# Shaping a minibinder against a pRiA4b Orf3-like protein

Our target is a plasmid pRiA4b Orf3-like domain-containing protein: MATSVNSVFVFKVALKHQKRIWRKIAIRGDQTLATLHNAIFVAFDRDDHHLYSFYFSSRPTSTSRNRLAGALRYGCPYSETDDRADITRVDSLPLNLKGRFEYLFDYGDEWWHEITLEEIHPPQKDVKYPLVIASGGDSPAQYPDAEDF

We start from this helical minibinder of 66 residues: MLEQFDPRARRLIGSMLRRAIRFGDPELLREFIRALEGATSEEAEALAREYAFIADRRYLLRLAAQ

Structure prediction before any mutation:
Amino acid sequence: MATSVNSVFVFKVALKHQKRIWRKIAIRGDQTLATLHNAIFVAFDRDDHHLYSFYFSSRPTSTSRNRLAGALRYGCPYSETDDRADITRVDSLPLNLKGRFEYLFDYGDEWWHEITLEEIHPPQKDVKYPLVIASGGDSPAQYPDAEDF
Amino acid sequence: MLEQFDPRARRLIGSMLRRAIRFGDPELLREFIRALEGATSEEAEALAREYAFIADRRYLLRLAAQ
Repeated sequence: MATSVNSVFVFKVALKHQKRIWRKIAIRGDQTLATLHNAIFVAFDRDDHHLYSFYFSSRPTSTSRNRLAGALRYGCPYSETDDRADITRVDSLPLNLKGRFEYLFDYGDEWWHEITLEEIHPPQKDVKYPLVIASGGDSPAQYPDAEDF
Repeated sequence: MLEQFDPRARRLIGSMLRRAIRFGDPELLREFIRALEGATSEEAEALAREYAFIADRRYLLRLAAQ
């Protein structure tokens, strides 16, 4: 029986520095971190692709500046120092319910997100995953204008 | 030079300049500045996006070579 393959993981993805702006994304456990990246990219209305990484702290729920020390890092293919997001399944992640990890989009402009695993449940009939199931706040422009003035 | 560009173009130019500096790619930075000579705001936006893609790829290749 492939019960882990049938599970849906619900992630709340919030902008780290504007936490009232968030998206809840449902994704199957057999989908990859690259799939999650693409779902986040679309959910925040981003236009231009850039490098990205996911960080899983060895000190869960830490919010300190040293939170990334010793963190497992999954990124775009081709970095010798990163594990690959395109082959890492969501159900293989070192997470418990309410566990938190981070997602960096764009190494140049550094869009940081905090991601919390909120739910695990069976897939719904005839639903295509990944899926945005809830949203809070409007996404800022990928290159904001108001904060440059 | 940046005075001639509208606000959106200036933001994209700024993003690309910061990217080249952060990645330590002064040759690409100089090429980008040179490419902006005589560009319209629309052309500058397109150039900034194109050069950002190039910068990301060059940075990734340098990391892979280490």

The site on the target is mostly loops. One runs from Asp48 to Leu51, another from Asp106 to Glu110, and a third from Tyr143 to Asp145, with Tyr78 and a strand residue, Arg73, nearby. So picture acidic side chains interspersed with aromatic rings, which the binder meets with helices 1 and 3.

The structures and binding effects we discuss are model predictions, so experiments might show something different. We build each variant from the best design so far, the incumbent, and compare the two.

## 1. D56I

With the swap D56I, the variant is predicted to bind far worse, so we keep the starting design. Binder Asp56, on helix 3, hydrogen-bonds to target His50 and rests against target Leu51. With isoleucine, the model finds no reliable placement for the binder, suggesting that a greasy, branched side chain suits this spot poorly.

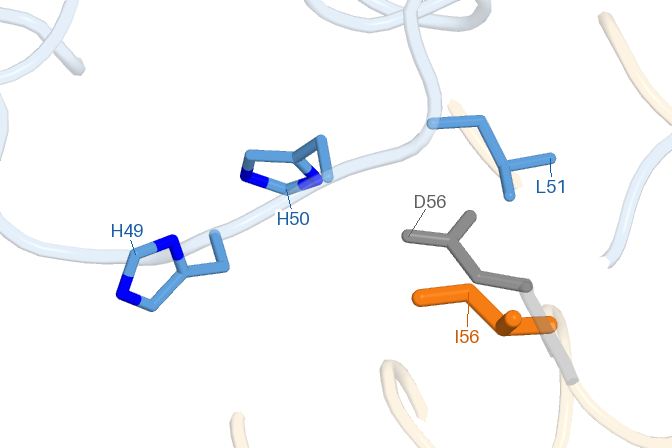
D56I beside target His49, His50 and Leu51, with the old side chain gray, the new one orange and target residues blue. Throughout, dashed lines are the polar contacts of just the one model drawn; some don't hold up in repeat predictions, and the text doesn't count them.

## 2. A52T and A64S

Together, A52T and A64S reduce predicted binding and are dropped. On helix 3, Thr52 only grazes target His50, as alanine does, while Ser64 gains a hydrogen bond to target Thr81. Elsewhere, binder Arg18 picks up target Phe149, but binder Arg19 loses its hydrogen bond to His50. The trade may be unfavorable, though we cannot blame either swap alone.

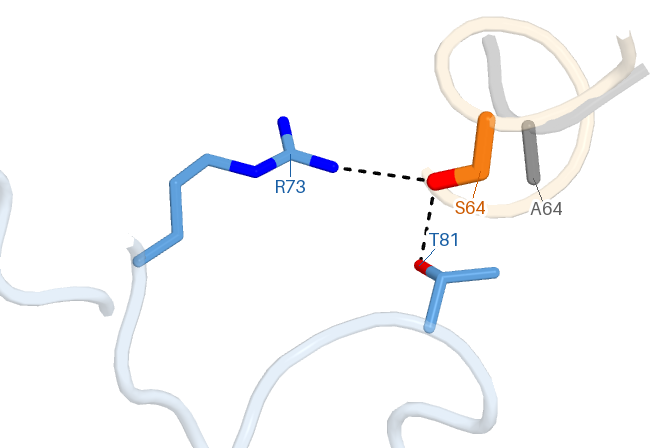
A64S near target Arg73 and Thr81, with the old binder laid onto the new pose.

## 3. L60H

L60H is far inferior by the score, and leucine stays. On helix 3, Leu60 lies against target Tyr78 and Ser79; with histidine, the binding pose becomes uncertain. A rigid, polar ring may be hard to accommodate there.

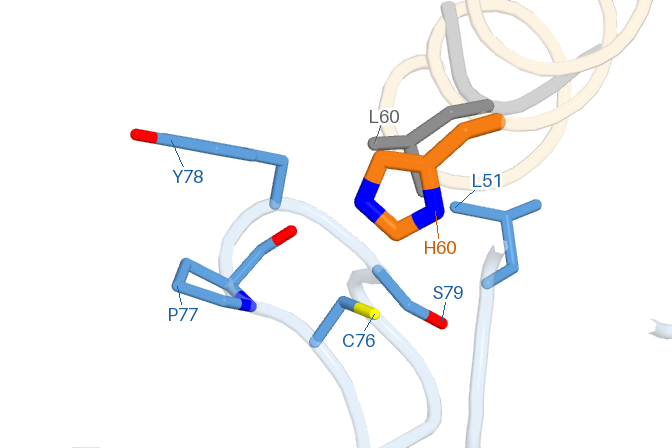
L60H overlaid on the earlier pose, near target Leu51, Tyr78 and Ser79.

## 4. D56K and Y59A

Now we combine D56K and Y59A, and the variant is far less likely to bind, by the model. We keep neither. One swap reverses the charge beside target His50, and the other removes the helix 3 ring that leans on target Tyr107. No dependable pose emerges, and either change could be responsible.

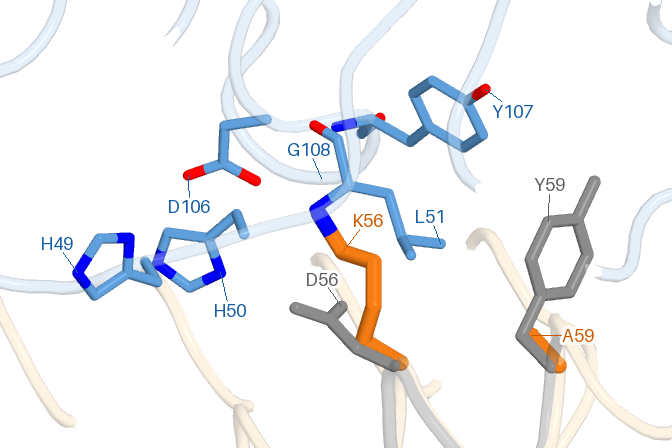
D56K and Y59A overlaid on the earlier pose, near target His50, Leu51 and Tyr107.

## 5. Y59Q

The single swap Y59Q is predicted to bind worse, so tyrosine remains. Glutamine is polar and fairly long, but offers target Tyr107 no aromatic face, and the binder's placement becomes doubtful. We can infer that the contact between the rings is useful.

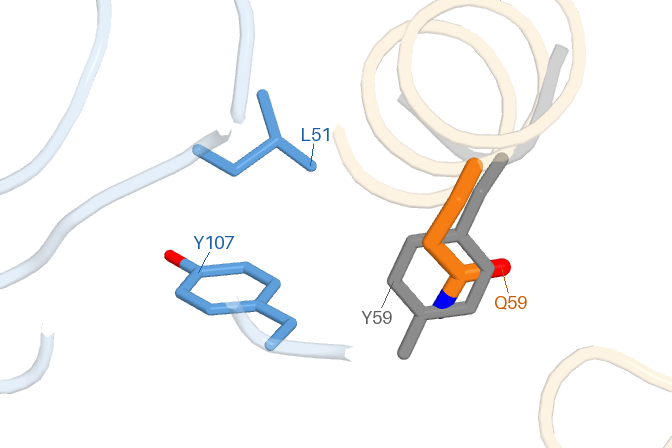
Y59Q overlaid on the earlier pose, beside target Leu51 and Tyr107.

## 6. P7V and R8Y

Predicted binding is greatly reduced with P7V and R8Y, and both are discarded. Neither original residue, early in helix 1, holds a steady contact with the target, yet the variant has no convincing pose. The contacts do not explain this result.

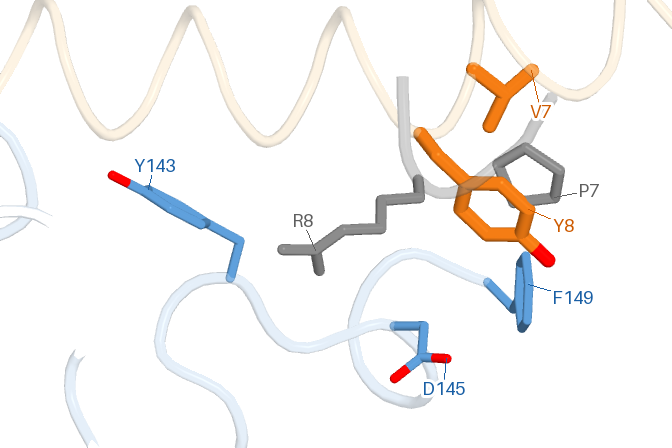
P7V and R8Y overlaid on the earlier pose, with target Tyr143, Asp145 and Phe149.

## 7. L12D and R49N

Pairing L12D with R49N gives a variant far inferior by the score, and the incumbent stands. Leu12 on helix 1 sits against target Tyr143, while Arg49 on helix 3 forms a salt bridge with target Asp48. The variant cannot be placed reliably. Adding a negative charge and removing a positive one plausibly hurts at an acidic site, but we cannot separate the effects.

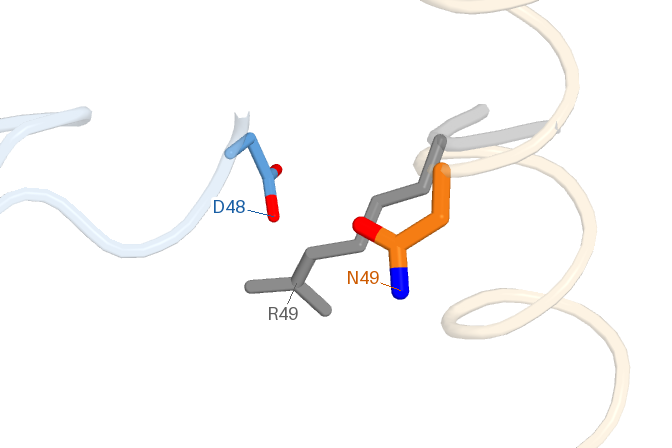
R49N overlaid on the earlier pose, beside target Asp48.

## 8. R11L

With R11L, the binder is predicted to bind far worse, so we retain arginine. Look at what Arg11 does from helix 1: it lies along target Tyr143, Pro144 and Asp145, hydrogen-bonds to the Tyr143 backbone and pairs with the charge of Asp145. Leucine can supply neither polar interaction, which may be why the pose is no longer well defined.

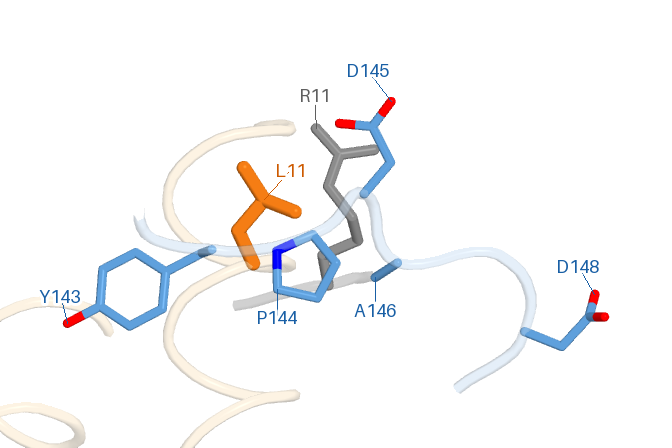
R11L with target Tyr143, Pro144, Asp145, Ala146 and Asp148.

## 9. R8K

With R8K, the binder is predicted to bind better, and this becomes our incumbent. The swap preserves a positive charge on helix 1, but neither arginine nor lysine steadily touches the target. The contacts leave the gain unexplained.

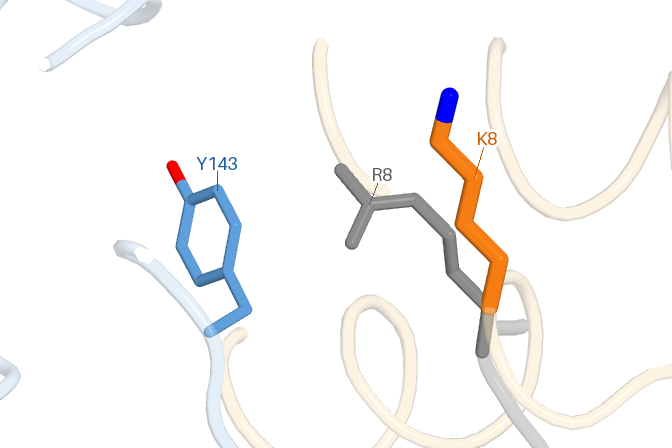
R8K with target Tyr143.

## 10. R18E and Q66M

R18E and Q66M sharply reduce predicted binding, and neither carries forward. On helix 1, Arg18 forms a salt bridge with target Asp109, whereas the binder's terminal Gln66 has no lasting partner. The variant lacks a trustworthy pose. Repulsion between Glu18 and Asp109 is a reasonable suspicion, though this pair of swaps cannot establish it.

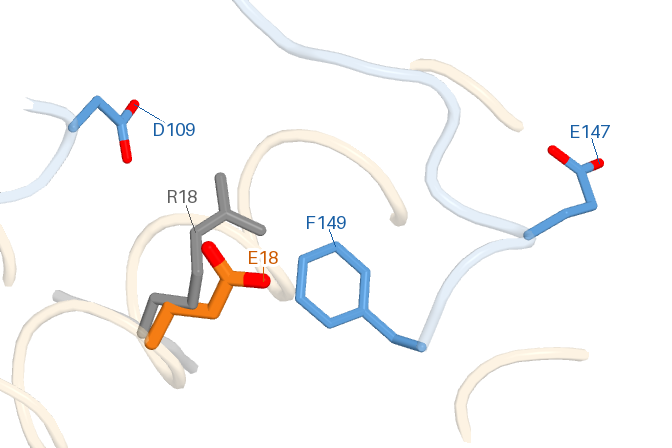
R18E with target Asp109, Glu147 and Phe149.

## 11. I33E

I33E leaves predicted binding essentially unchanged, and the incumbent stays. Position 33 is on helix 2, where neither side chain engages the target. A contact between binder Leu2 and target Phe149 disappears at little apparent cost.

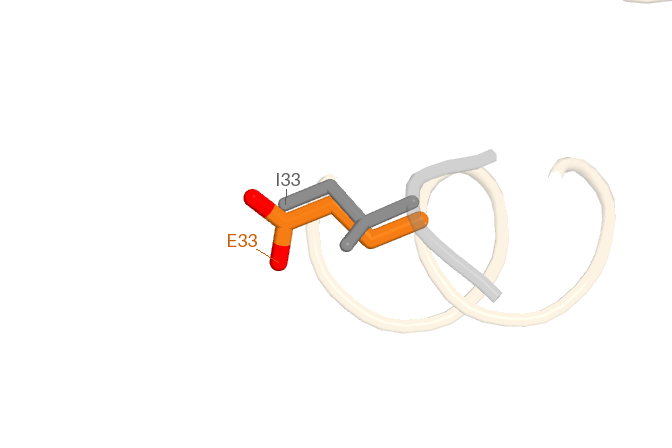
I33E, with no target residue close enough to draw.

## 12. L60K

By the model, L60K makes the binder far less likely to bind, so we set it aside. In the incumbent, Leu60 nestles against target Leu51 and Tyr78. Lysine instead hydrogen-bonds to target Ser79 and Thr81, bridges to Asp82 and touches Tyr107, but also approaches the target's positive Arg73. That repulsion and the lost nonpolar packing may outweigh the new bonds.

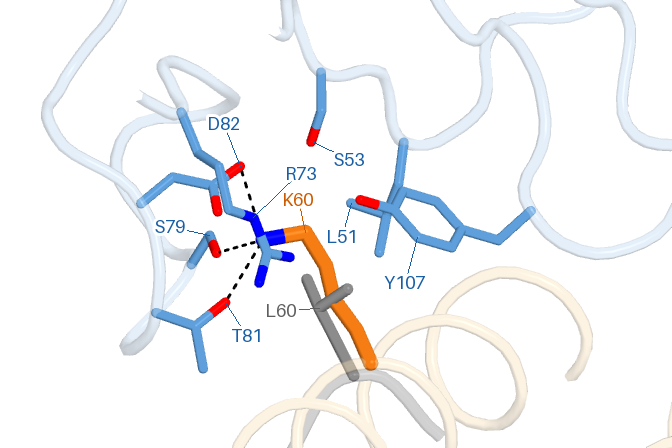
L60K near target Arg73, Ser79, Thr81, Asp82 and Tyr107, with the old binder laid onto the new pose.

## 13. Y59A

On its own, Y59A is far inferior by the score and is rejected. Trimming the side chain to a methyl removes the ring that meets target Tyr107 and leaves the pose uncertain. Taken with the glutamine result, this suggests a need for broad aromatic packing.

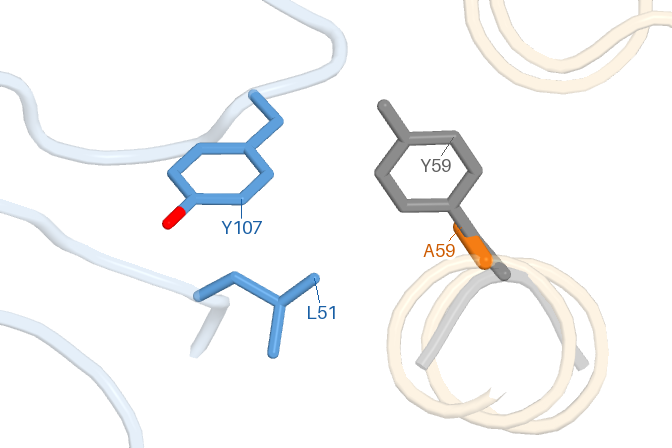
Y59A overlaid on the earlier pose, beside target Leu51 and Tyr107.

## 14. R19K

R19K improves predicted binding and joins R8K in the incumbent. On helix 1, Arg19 hydrogen-bonds to target His50, bridges to Asp106 and Asp109, and touches Gly108. Lysine keeps only the His50 and Asp106 interactions. Elsewhere, binder Asp56 loses its hydrogen bond to target His50, and binder Leu2 and Phe23 lose contact with target Phe149 and Gly108, respectively. Perhaps lysine's compact charged tip fits better, but these losses do not themselves explain the gain.

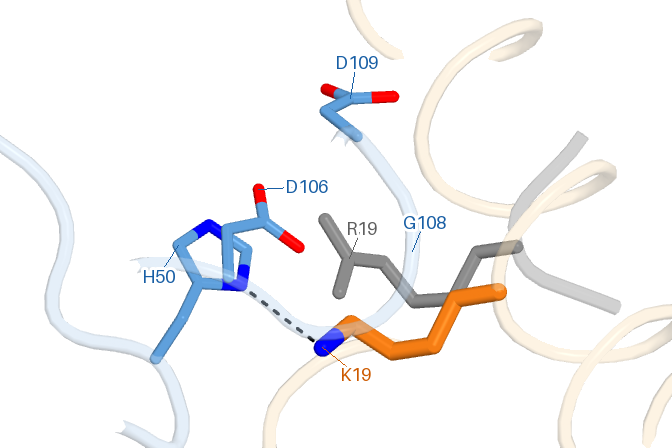
R19K with target His50, Asp106, Gly108 and Asp109.

## 15. F53N and L60A

The variant with F53N and L60A is superior by the score, and both swaps enter the incumbent. On helix 3, Phe53 has no steady target partner, while Asn53 just brushes target His49. Ala60 still meets target Tyr78, although it and binder Tyr59 no longer reach target Leu51. A small nonpolar residue evidently fits at 60, but the benefit could come from either swap.

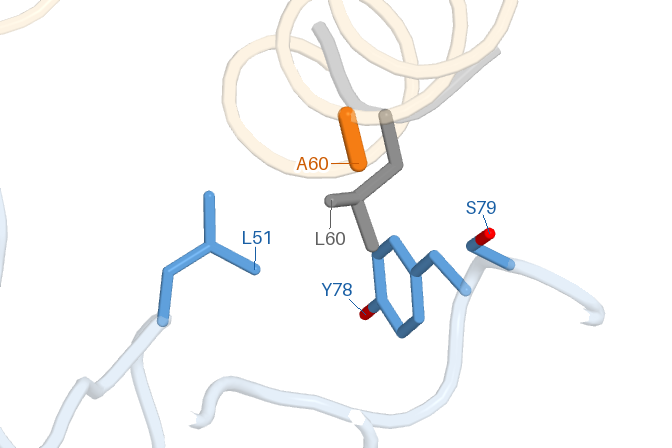
L60A with target Leu51, Tyr78 and Ser79.

## 16. I33E

We return to I33E on this newer background, and predicted binding is about the same, so isoleucine stays. Binder Tyr59 regains contact with target Leu51, while position 33 again remains outside the interface. That packing on Leu51 seems to matter little.

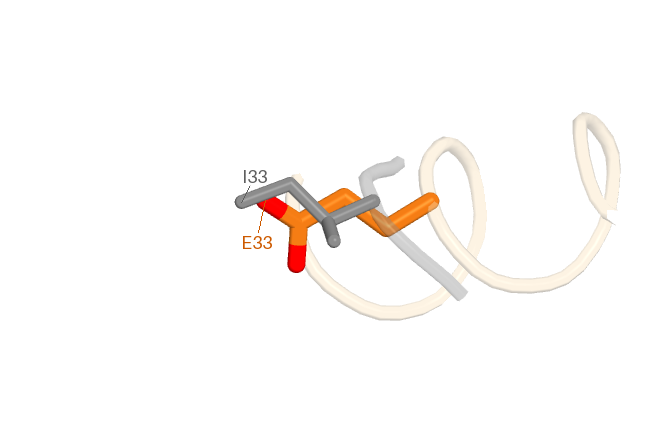
I33E, with no target residue near enough to appear.

## 17. R11L

Made in the current incumbent, R11L is predicted to bind worse and is not kept. This time we have a pose to inspect: leucine still lies along target Tyr143, Pro144 and Asp145, but the backbone hydrogen bond and salt bridge are gone. Packing alone apparently cannot replace arginine's polar interactions.

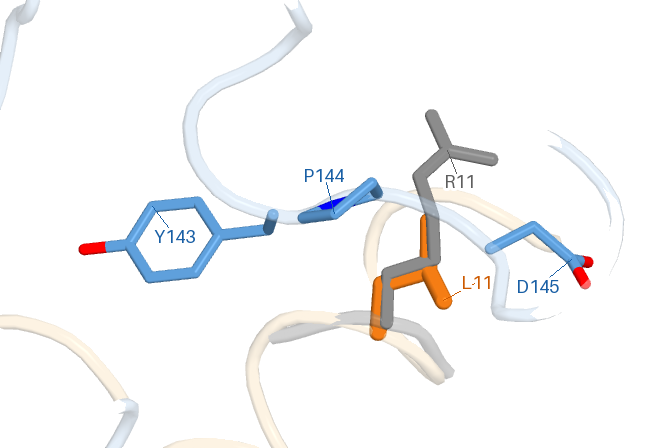
R11L with target Tyr143, Pro144 and Asp145.

## 18. I21E and L63R

With I21E and L63R, predicted binding is greatly reduced, and the incumbent holds. Position 21 on helix 1 has no steady target contact before or after. On helix 3, Leu63 skims target Arg73; arginine gains a salt bridge to target Asp82 but brings positive charge close to Arg73. This echoes L60K, although Glu21 may also contribute.

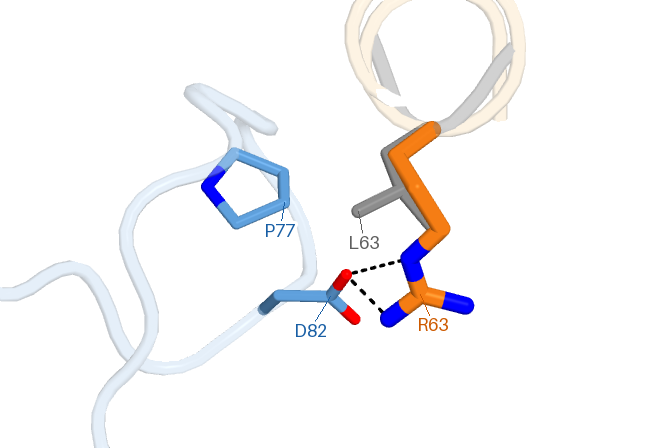
L63R near target Pro77 and Asp82, with the old binder laid onto the new pose.

## What this target wants

Our best design is variant 15, which carries R8K, R19K, F53N and L60A. It is predicted to bind far better than the start, with a confidently modelled interface.

Here is its sequence: MLEQFDPKARRLIGSMLRKAIRFGDPELLREFIRALEGATSEEAEALAREYANIADRRYALRLAAQ

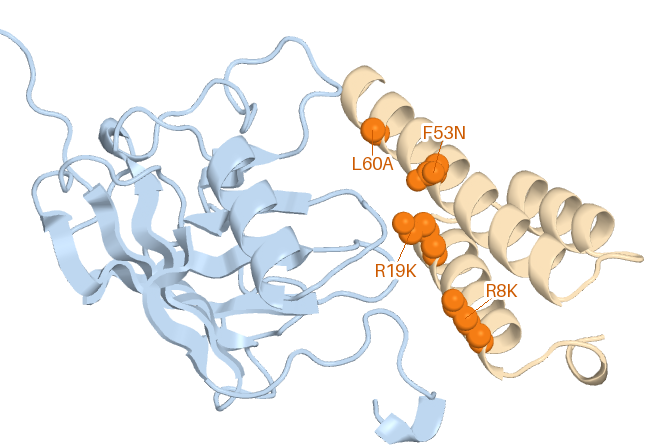
The final complex, with the target pale blue, the binder pale orange and side chains that differ from the start as orange spheres.

The predictions favor a positive face on helix 1 against the target's acidic loops. Binder Arg11 holds target Asp145 and the Tyr143 backbone, Arg18 pairs with target Asp109, and lysine is preferred to arginine at 19, beside target His50 and Asp106. Binder Leu12 and Ser15 cover target Tyr143, while Arg22 and Phe23 meet target Gly108 and Tyr107, though no variant isolates their contributions.

On helix 3, the model favors aspartate at 56, which ends up hydrogen-bonded to the backbone of target Leu51, an aromatic ring at 59 against target Tyr107, and a nonpolar residue such as alanine at 60 against target Tyr78. Binder Arg49 retains its salt bridge to target Asp48.

The predictions argue against stripping away the charged tip at 11 or the ring at 59, and against large polar residues at 60. More tentatively, they discourage acidic residues on the binding face of helix 1 and positive charge near target Arg73, even when that charge brings a new salt bridge.